The target is a DUF3813 domain-containing protein from Bacillaceae, or possibly one domain of it. Its site is a mostly helical surface with a short loop, mixing charged and polar side chains with valines and a tyrosine.

Target sequence: MPYHKDKQQAYQAAEQGYHHAIEVSKQLNASNSEYGVYYSHFMTENEKARQQIENALETASEHQHSQLKNYLNELEQLQNQFPKP

Starting design, a 75-residue minibinder: NPLIRMLKRTARTLISTVRKLMALEKRLMRRAKEDGDEEAAILAQQVDSIIDELFQEHLEVKAELKEAEAEAANQ

A model of the two together, with the target as the first chain:
């Protein structure tokens, strides 16, 4: 695969993973009787997004690197907003 | 109310199925990581896609349930 295509695909996967984790988090509500399952699903998607971001960091430009680091910080802050079940 | 009861049962069945699939996904991911089982990694991704789809359906049923409960409360 061309070098630029692989780099672009990794960055796009990281952005998609980040946004998907954000969307999943919007359904978390500690008052929900099924909160434990919602929380476990979010934690799985959050970890997958972190891994996609770490993969993208290996080939990221300086601008992309800064943005990917911001995504990691946002995901950590998001994870800390929700009490463990 | 039979509609509310049916929606509650449906939502519970969907989330119970999701819980079982999440347990299966975890086992597949462990085999992929610990045993280097590449097929298990592929299967885990497929299971994850099913989980996302069923979780979305569960959310839609919960929204229908909320509306049905609100309507019953106004009657």
């Amino acid at each position: 695969m061309p070098y630029h295509k692989d780099k672009q695909q990794a960055y796009q996967a990281a952005e998609q993973g980040y946004h998907h984790a954000i969307e999943v988090s919007k359904q978390l509500n500690a008052s929900n009787s099924e909160y434990g399952v919602y929380y476990s699903h979010f934690m799985t998607e959050n970890e997958k997004a972190r891994q996609q971001i770490e993969n993208a960091l290996e080939t990221a430009s300086e601008h992309q690197h800064s943005q990917l680091k911001n995504y990691l910080n946002e995901l950590e802050q998001l994870q800390n907003q929700f009490p463990k079940p | 109310n039979p509609l509310i009861r049916m929606l509650k049962r449906t939502a519970r069945t969907l989330i119970s199925t999701v819980r079982k699939l999440m347990a299966l996904e975890k086992r597949l991911m462990r085999r992929a990581k610990e045993d280097g089982d590449e097929e298990a990694a592929i299967l885990a991704q497929q299971v994850d896609s099913i989980i996302d789809e069923l979780f979305q359906e569960h959310l839609e049923v919960k929204a229908e349930l909320k509306e049905a409960e609100a309507e019953a409360a106004n009657q």

The site comprises the target's helical residues H20, V24, Q27, V37, Y38, S40, H41, T44, E45 and K48, plus loop residues N32, S33 and E34. The binder meets it with two helices. All structures and effects on binding here are computed, and none has been tested experimentally. Each design mutates the current lead, which at first is the starting sequence.

The first design is H58R, on helix 2, where the histidine lies against target Y38 and hydrogen-bonds to it. The mutant is predicted to bind far less avidly than the current lead. No reliable pose emerges, so I can only infer that a long, charged arginine cannot replace the compact ring.

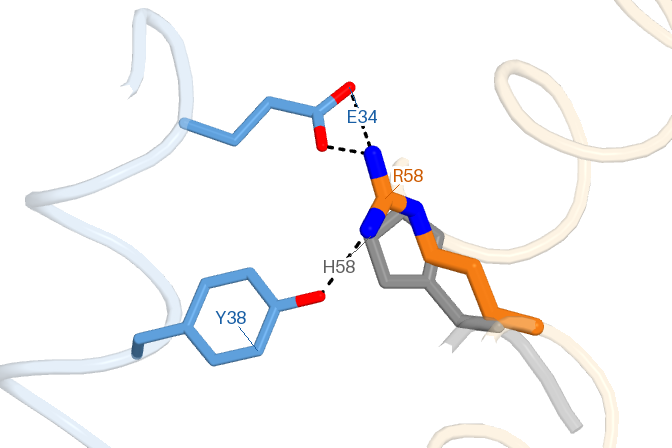
H58R near target E34 and Y38, with the old side chain gray, the new one orange and target residues blue. The close-ups each come from a single predicted structure, whose polar contacts are dashed; the discussion ignores those that don't recur across predictions.

M22F changes a helix 1 methionine that rests on target S40 and H41. It leaves predicted affinity about as is. The phenylalanine keeps both contacts and reaches target V37, apparently to little benefit, so methionine stays.

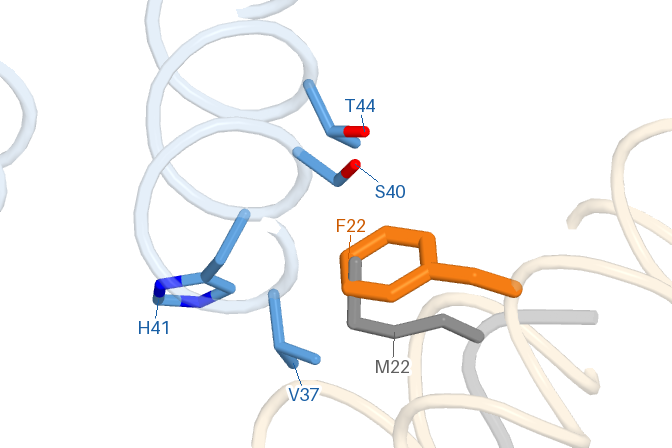
M22F with target V37, S40, H41 and T44.

I15H replaces a helix 1 isoleucine nestled against target E34, V37 and Y38. This variant is expected to associate far less readily than the current lead. It has no convincing placement, perhaps because a polar ring covers the valine and tyrosine poorly.

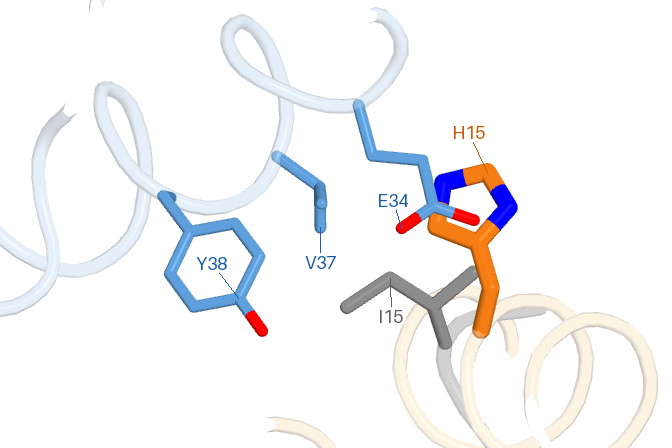
I15H beside target E34, V37 and Y38.

E25Q neutralizes a helix 1 glutamate that only grazes target T44. Honestly, it looks like an improvement in the model, and it becomes the current lead. The glutamine has no persistent partner, so contacts don't explain the gain, though shedding a negative charge may help.

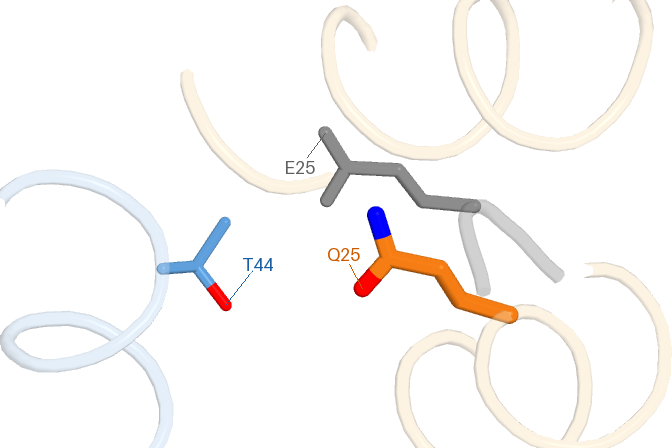
E25Q next to target T44.

With Q25 in place, V18W enlarges a helix 1 valine that just brushes target V37. The variant shows poorer predicted binding. Tryptophan reaches target V37, Y38 and H41, but binder M22 loses target V37, and binder F55 trades target Y38 for Q27. The indole seems to crowd its neighbors.

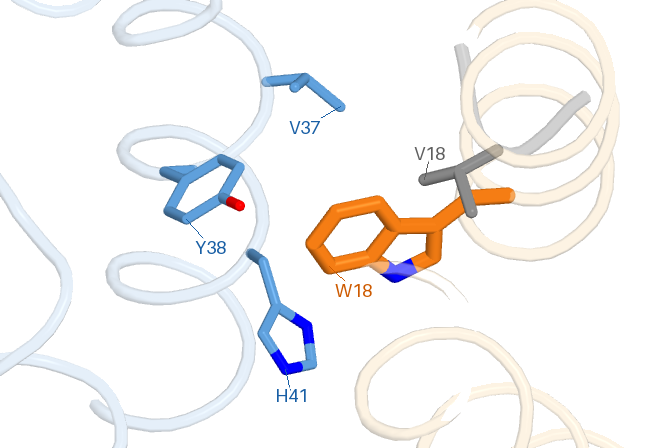
V18W with target V37, Y38 and H41.

I15L reshapes the side chain lying on target E34, V37 and Y38. This mutant is predicted to bind much as the current lead does, and is not kept. Leucine touches the same residues, suggesting that either aliphatic shape serves.

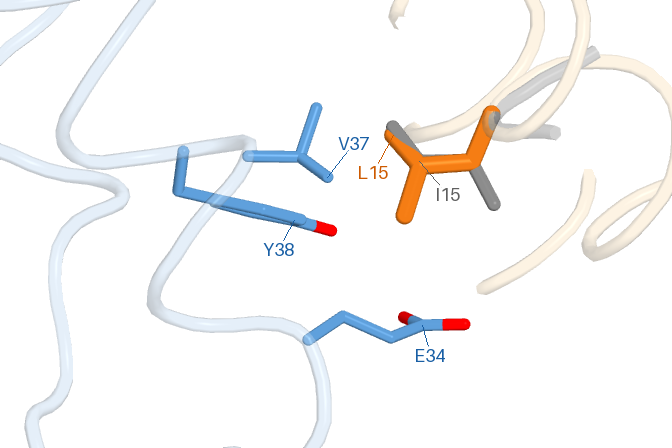
I15L beside target E34, V37 and Y38.

P2E alters the start of helix 1, where the proline makes no lasting contact with the target. Computed affinity is essentially unchanged, and proline stays. The glutamate finds no partner either, presumably being too far away.

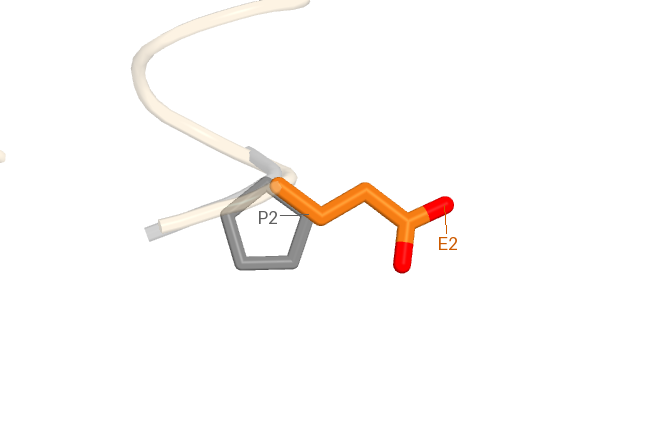
P2E, with no target residue close enough to draw.

D48Q replaces a helix 2 aspartate that forms a salt bridge with target K48 but sits near the like charge of target E45. The variant is expected to associate about as readily as the current lead, and is set aside. Glutamine only skims target T44, E45 and K48, so losing an attraction and a repulsion together may even out.

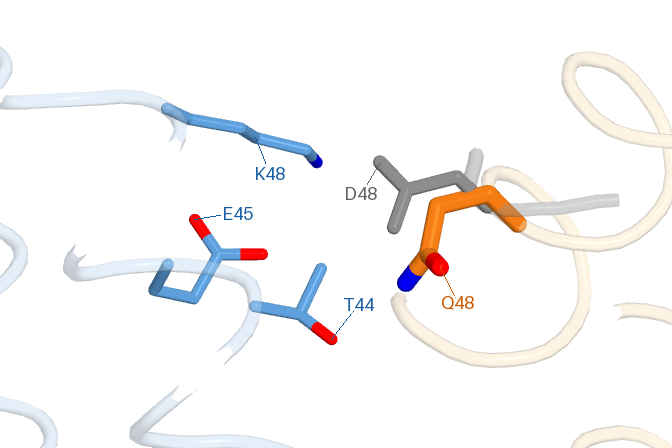
D48Q near target T44, E45 and K48.

F55L trims a helix 2 phenylalanine that presses on target Y38 and H41. In the model this looks like a large step forward, and it joins E25Q in the current lead. Leucine keeps both contacts and adds a backbone hydrogen bond with target Y38. Binder R19 now forms a salt bridge with target E34, binder H58 leans on that glutamate, and binder I51 meets target H41, although binder M22 leaves target V37 and H41. My reading is that the smaller side chain lets the helices seat better.

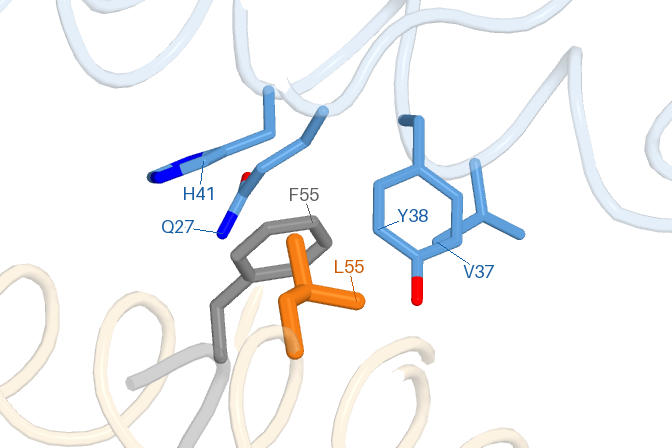
F55L among target Q27, V37, Y38 and H41.

L55Y puts a ring back where leucine contacts target Y38 and H41. The variant shows far poorer predicted binding. Tyrosine touches both, but the pose shifts and the backbone hydrogen bond disappears. Binder R19, I51 and D52 lose their links to target E34, H41 and H20 respectively, while binder I15 and M22 regain earlier contacts. Aromatic bulk here probably obstructs the fit that leucine allows.

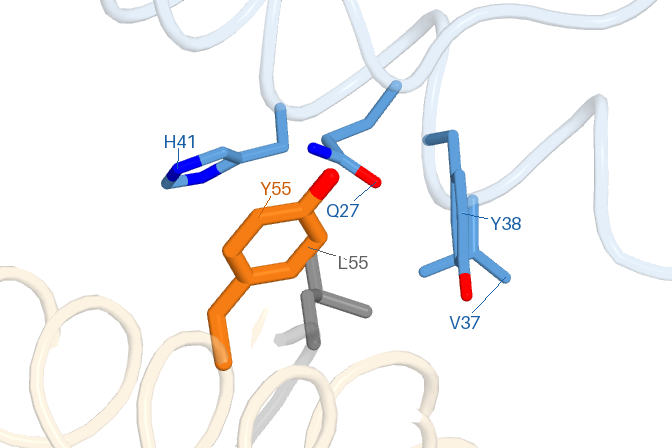
L55Y among target Q27, V37, Y38 and H41.

D52L replaces a helix 2 aspartate that hydrogen-bonds to target H20 and H41. Predicted affinity stays about level, and aspartate is retained. Leucine lies against target V24 and H41, with a backbone hydrogen bond to Q27. Meanwhile binder D48 gives up its salt bridge with target K48, contacts target E45 and takes over the bonds to both histidines, which may compensate.

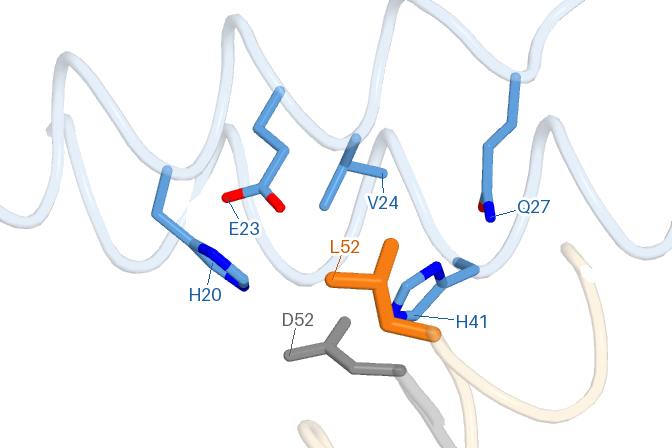
D52L with target H20, E23, V24, Q27 and H41.

M29I shortens a helix 1 methionine lying across target T44 and K48. The variant is modeled to associate about as readily as the current lead, which stands. Isoleucine holds no steady contact, suggesting that this packing contributes little.

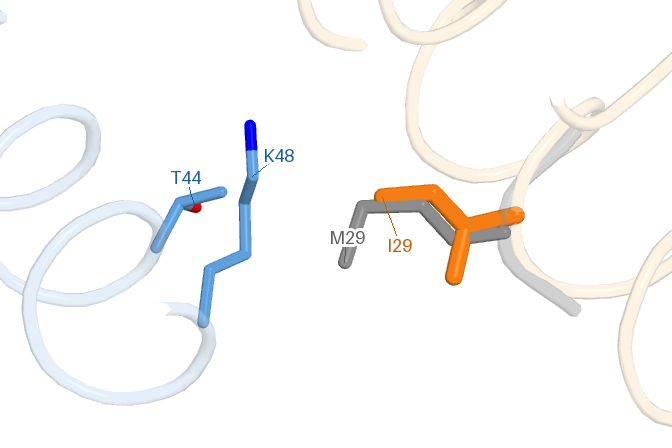
M29I near target T44 and K48.

V18K puts a charge where valine lightly touches target V37. Frankly, the prediction looks like a big step backward. There is no dependable pose to inspect, but together with the tryptophan result, it suggests that this position prefers something small and nonpolar.

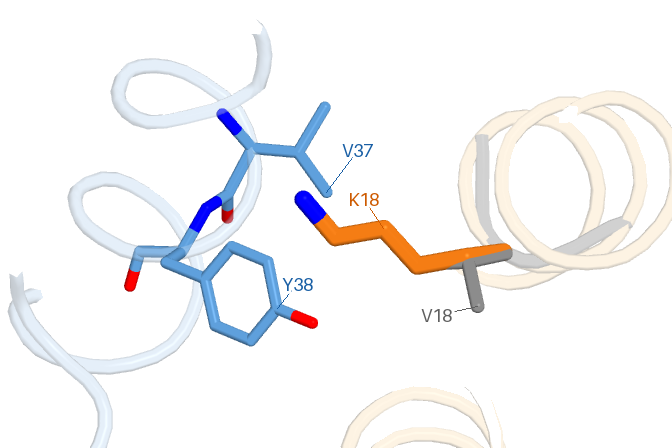
V18K laid onto the earlier design's pose, with target V37 and Y38.

L55R swaps out the leucine that sits on target Y38 and H41 and makes the backbone hydrogen bond. The variant shows far poorer computed binding. It cannot be placed with confidence, plausibly because burying a long, charged side chain here is costly.

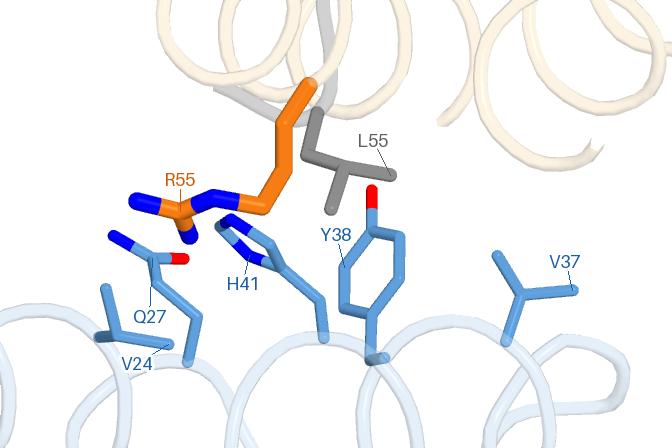
L55R with target V24, Q27, V37, Y38 and H41.

I15H returns, now alongside Q25 and L55, where the isoleucine touches target E34 and V37. The mutant is expected to bind less avidly than the current lead. Histidine keeps both contacts and binder M22 regains target H41, while the salt bridge to target E34 passes from binder R19 to K62. The penalty is milder than before, perhaps because the surrounding interface is better seated.

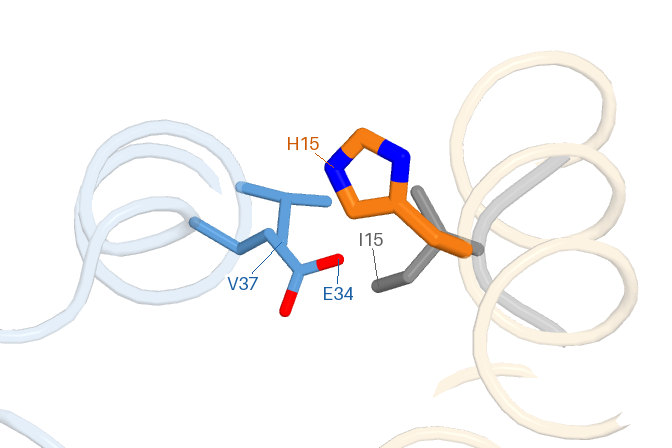
I15H beside target E34 and V37.

H58W enlarges the histidine that now rests on target E34 and hydrogen-bonds to Y38. It sharply weakens predicted affinity. The binder adopts a different pose, with tryptophan against target E54 and L57. Like arginine, it probably cannot reproduce histidine's fit at the tyrosine.

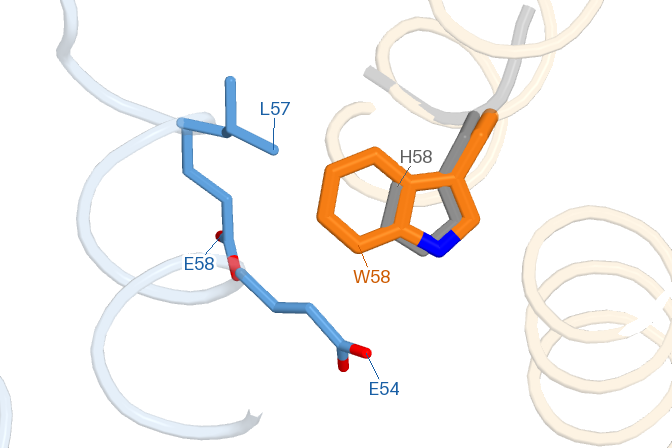
H58W with target E54, L57 and E58, the old binder laid onto the new pose.

K62T shortens a helix 2 lysine that, in the current lead, merely grazes target S33. The variant is predicted to associate far less readily. No trustworthy pose results, and so slight a contact does not explain so large a loss.

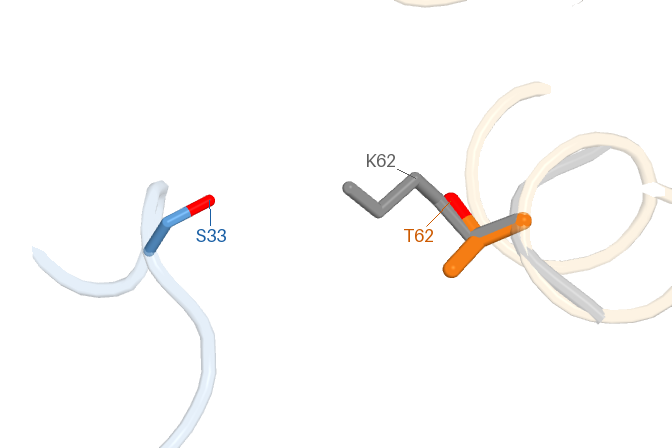
K62T laid onto the earlier design's pose, with target S33.

A44E adds a carboxylate on helix 2, where alanine has no consistent target contact. This one looks like an improvement in the model, and it becomes the current lead. The glutamate forms a salt bridge with target K48, likely helping by giving that lysine another acidic partner alongside binder D48.

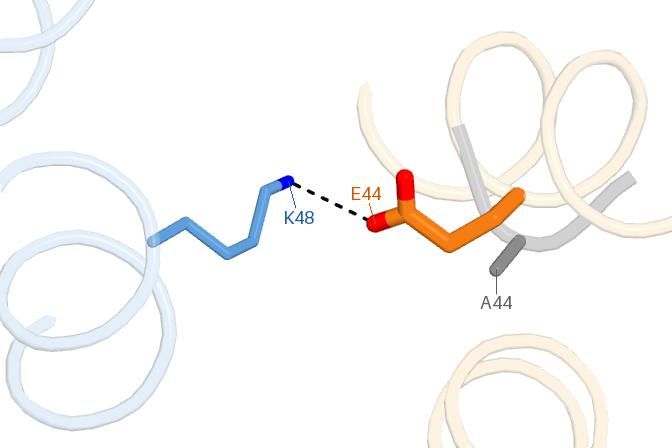
A44E next to target K48.

The best design overall carries E25Q, A44E and F55L. It is predicted to bind far better than the start, with a confidently modeled interface.

Final sequence: NPLIRMLKRTARTLISTVRKLMALQKRLMRRAKEDGDEEAAILEQQVDSIIDELLQEHLEVKAELKEAEAEAANQ

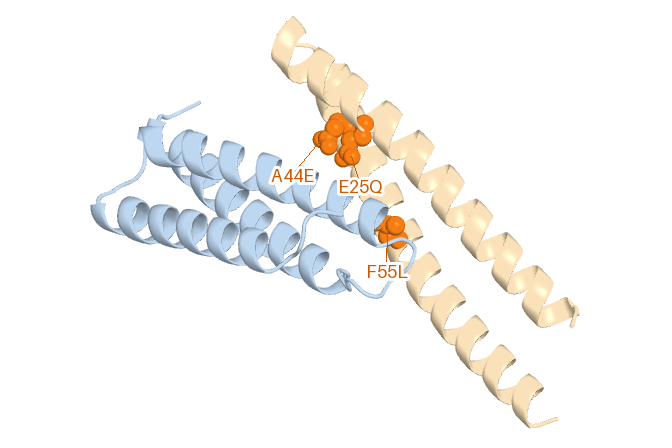
The whole final complex, with the target pale blue, the binder pale orange and side chains that differ from the start as orange spheres.

The predictions favor a binder that covers target V37, Y38 and H41 with modestly sized side chains. On the binder, position 55 does best with leucine, 15 takes isoleucine or leucine, and 18 suits valine. Position 58 wants histidine, hydrogen-bonded to target Y38. Around that core, the favored design pairs binder R19 with target E34 and binder E44 with target K48. It also has a neutral glutamine at binder position 25 and keeps lysine at 62, for reasons the contacts leave open. Binder positions 2, 22, 29, 48 and 52 tolerate the mutations tried.

What the models disfavor is extra bulk, charge or polarity in the binder's central contacts: an aromatic ring or arginine at 55, tryptophan or lysine at 18, arginine or tryptophan at 58, and histidine at 15.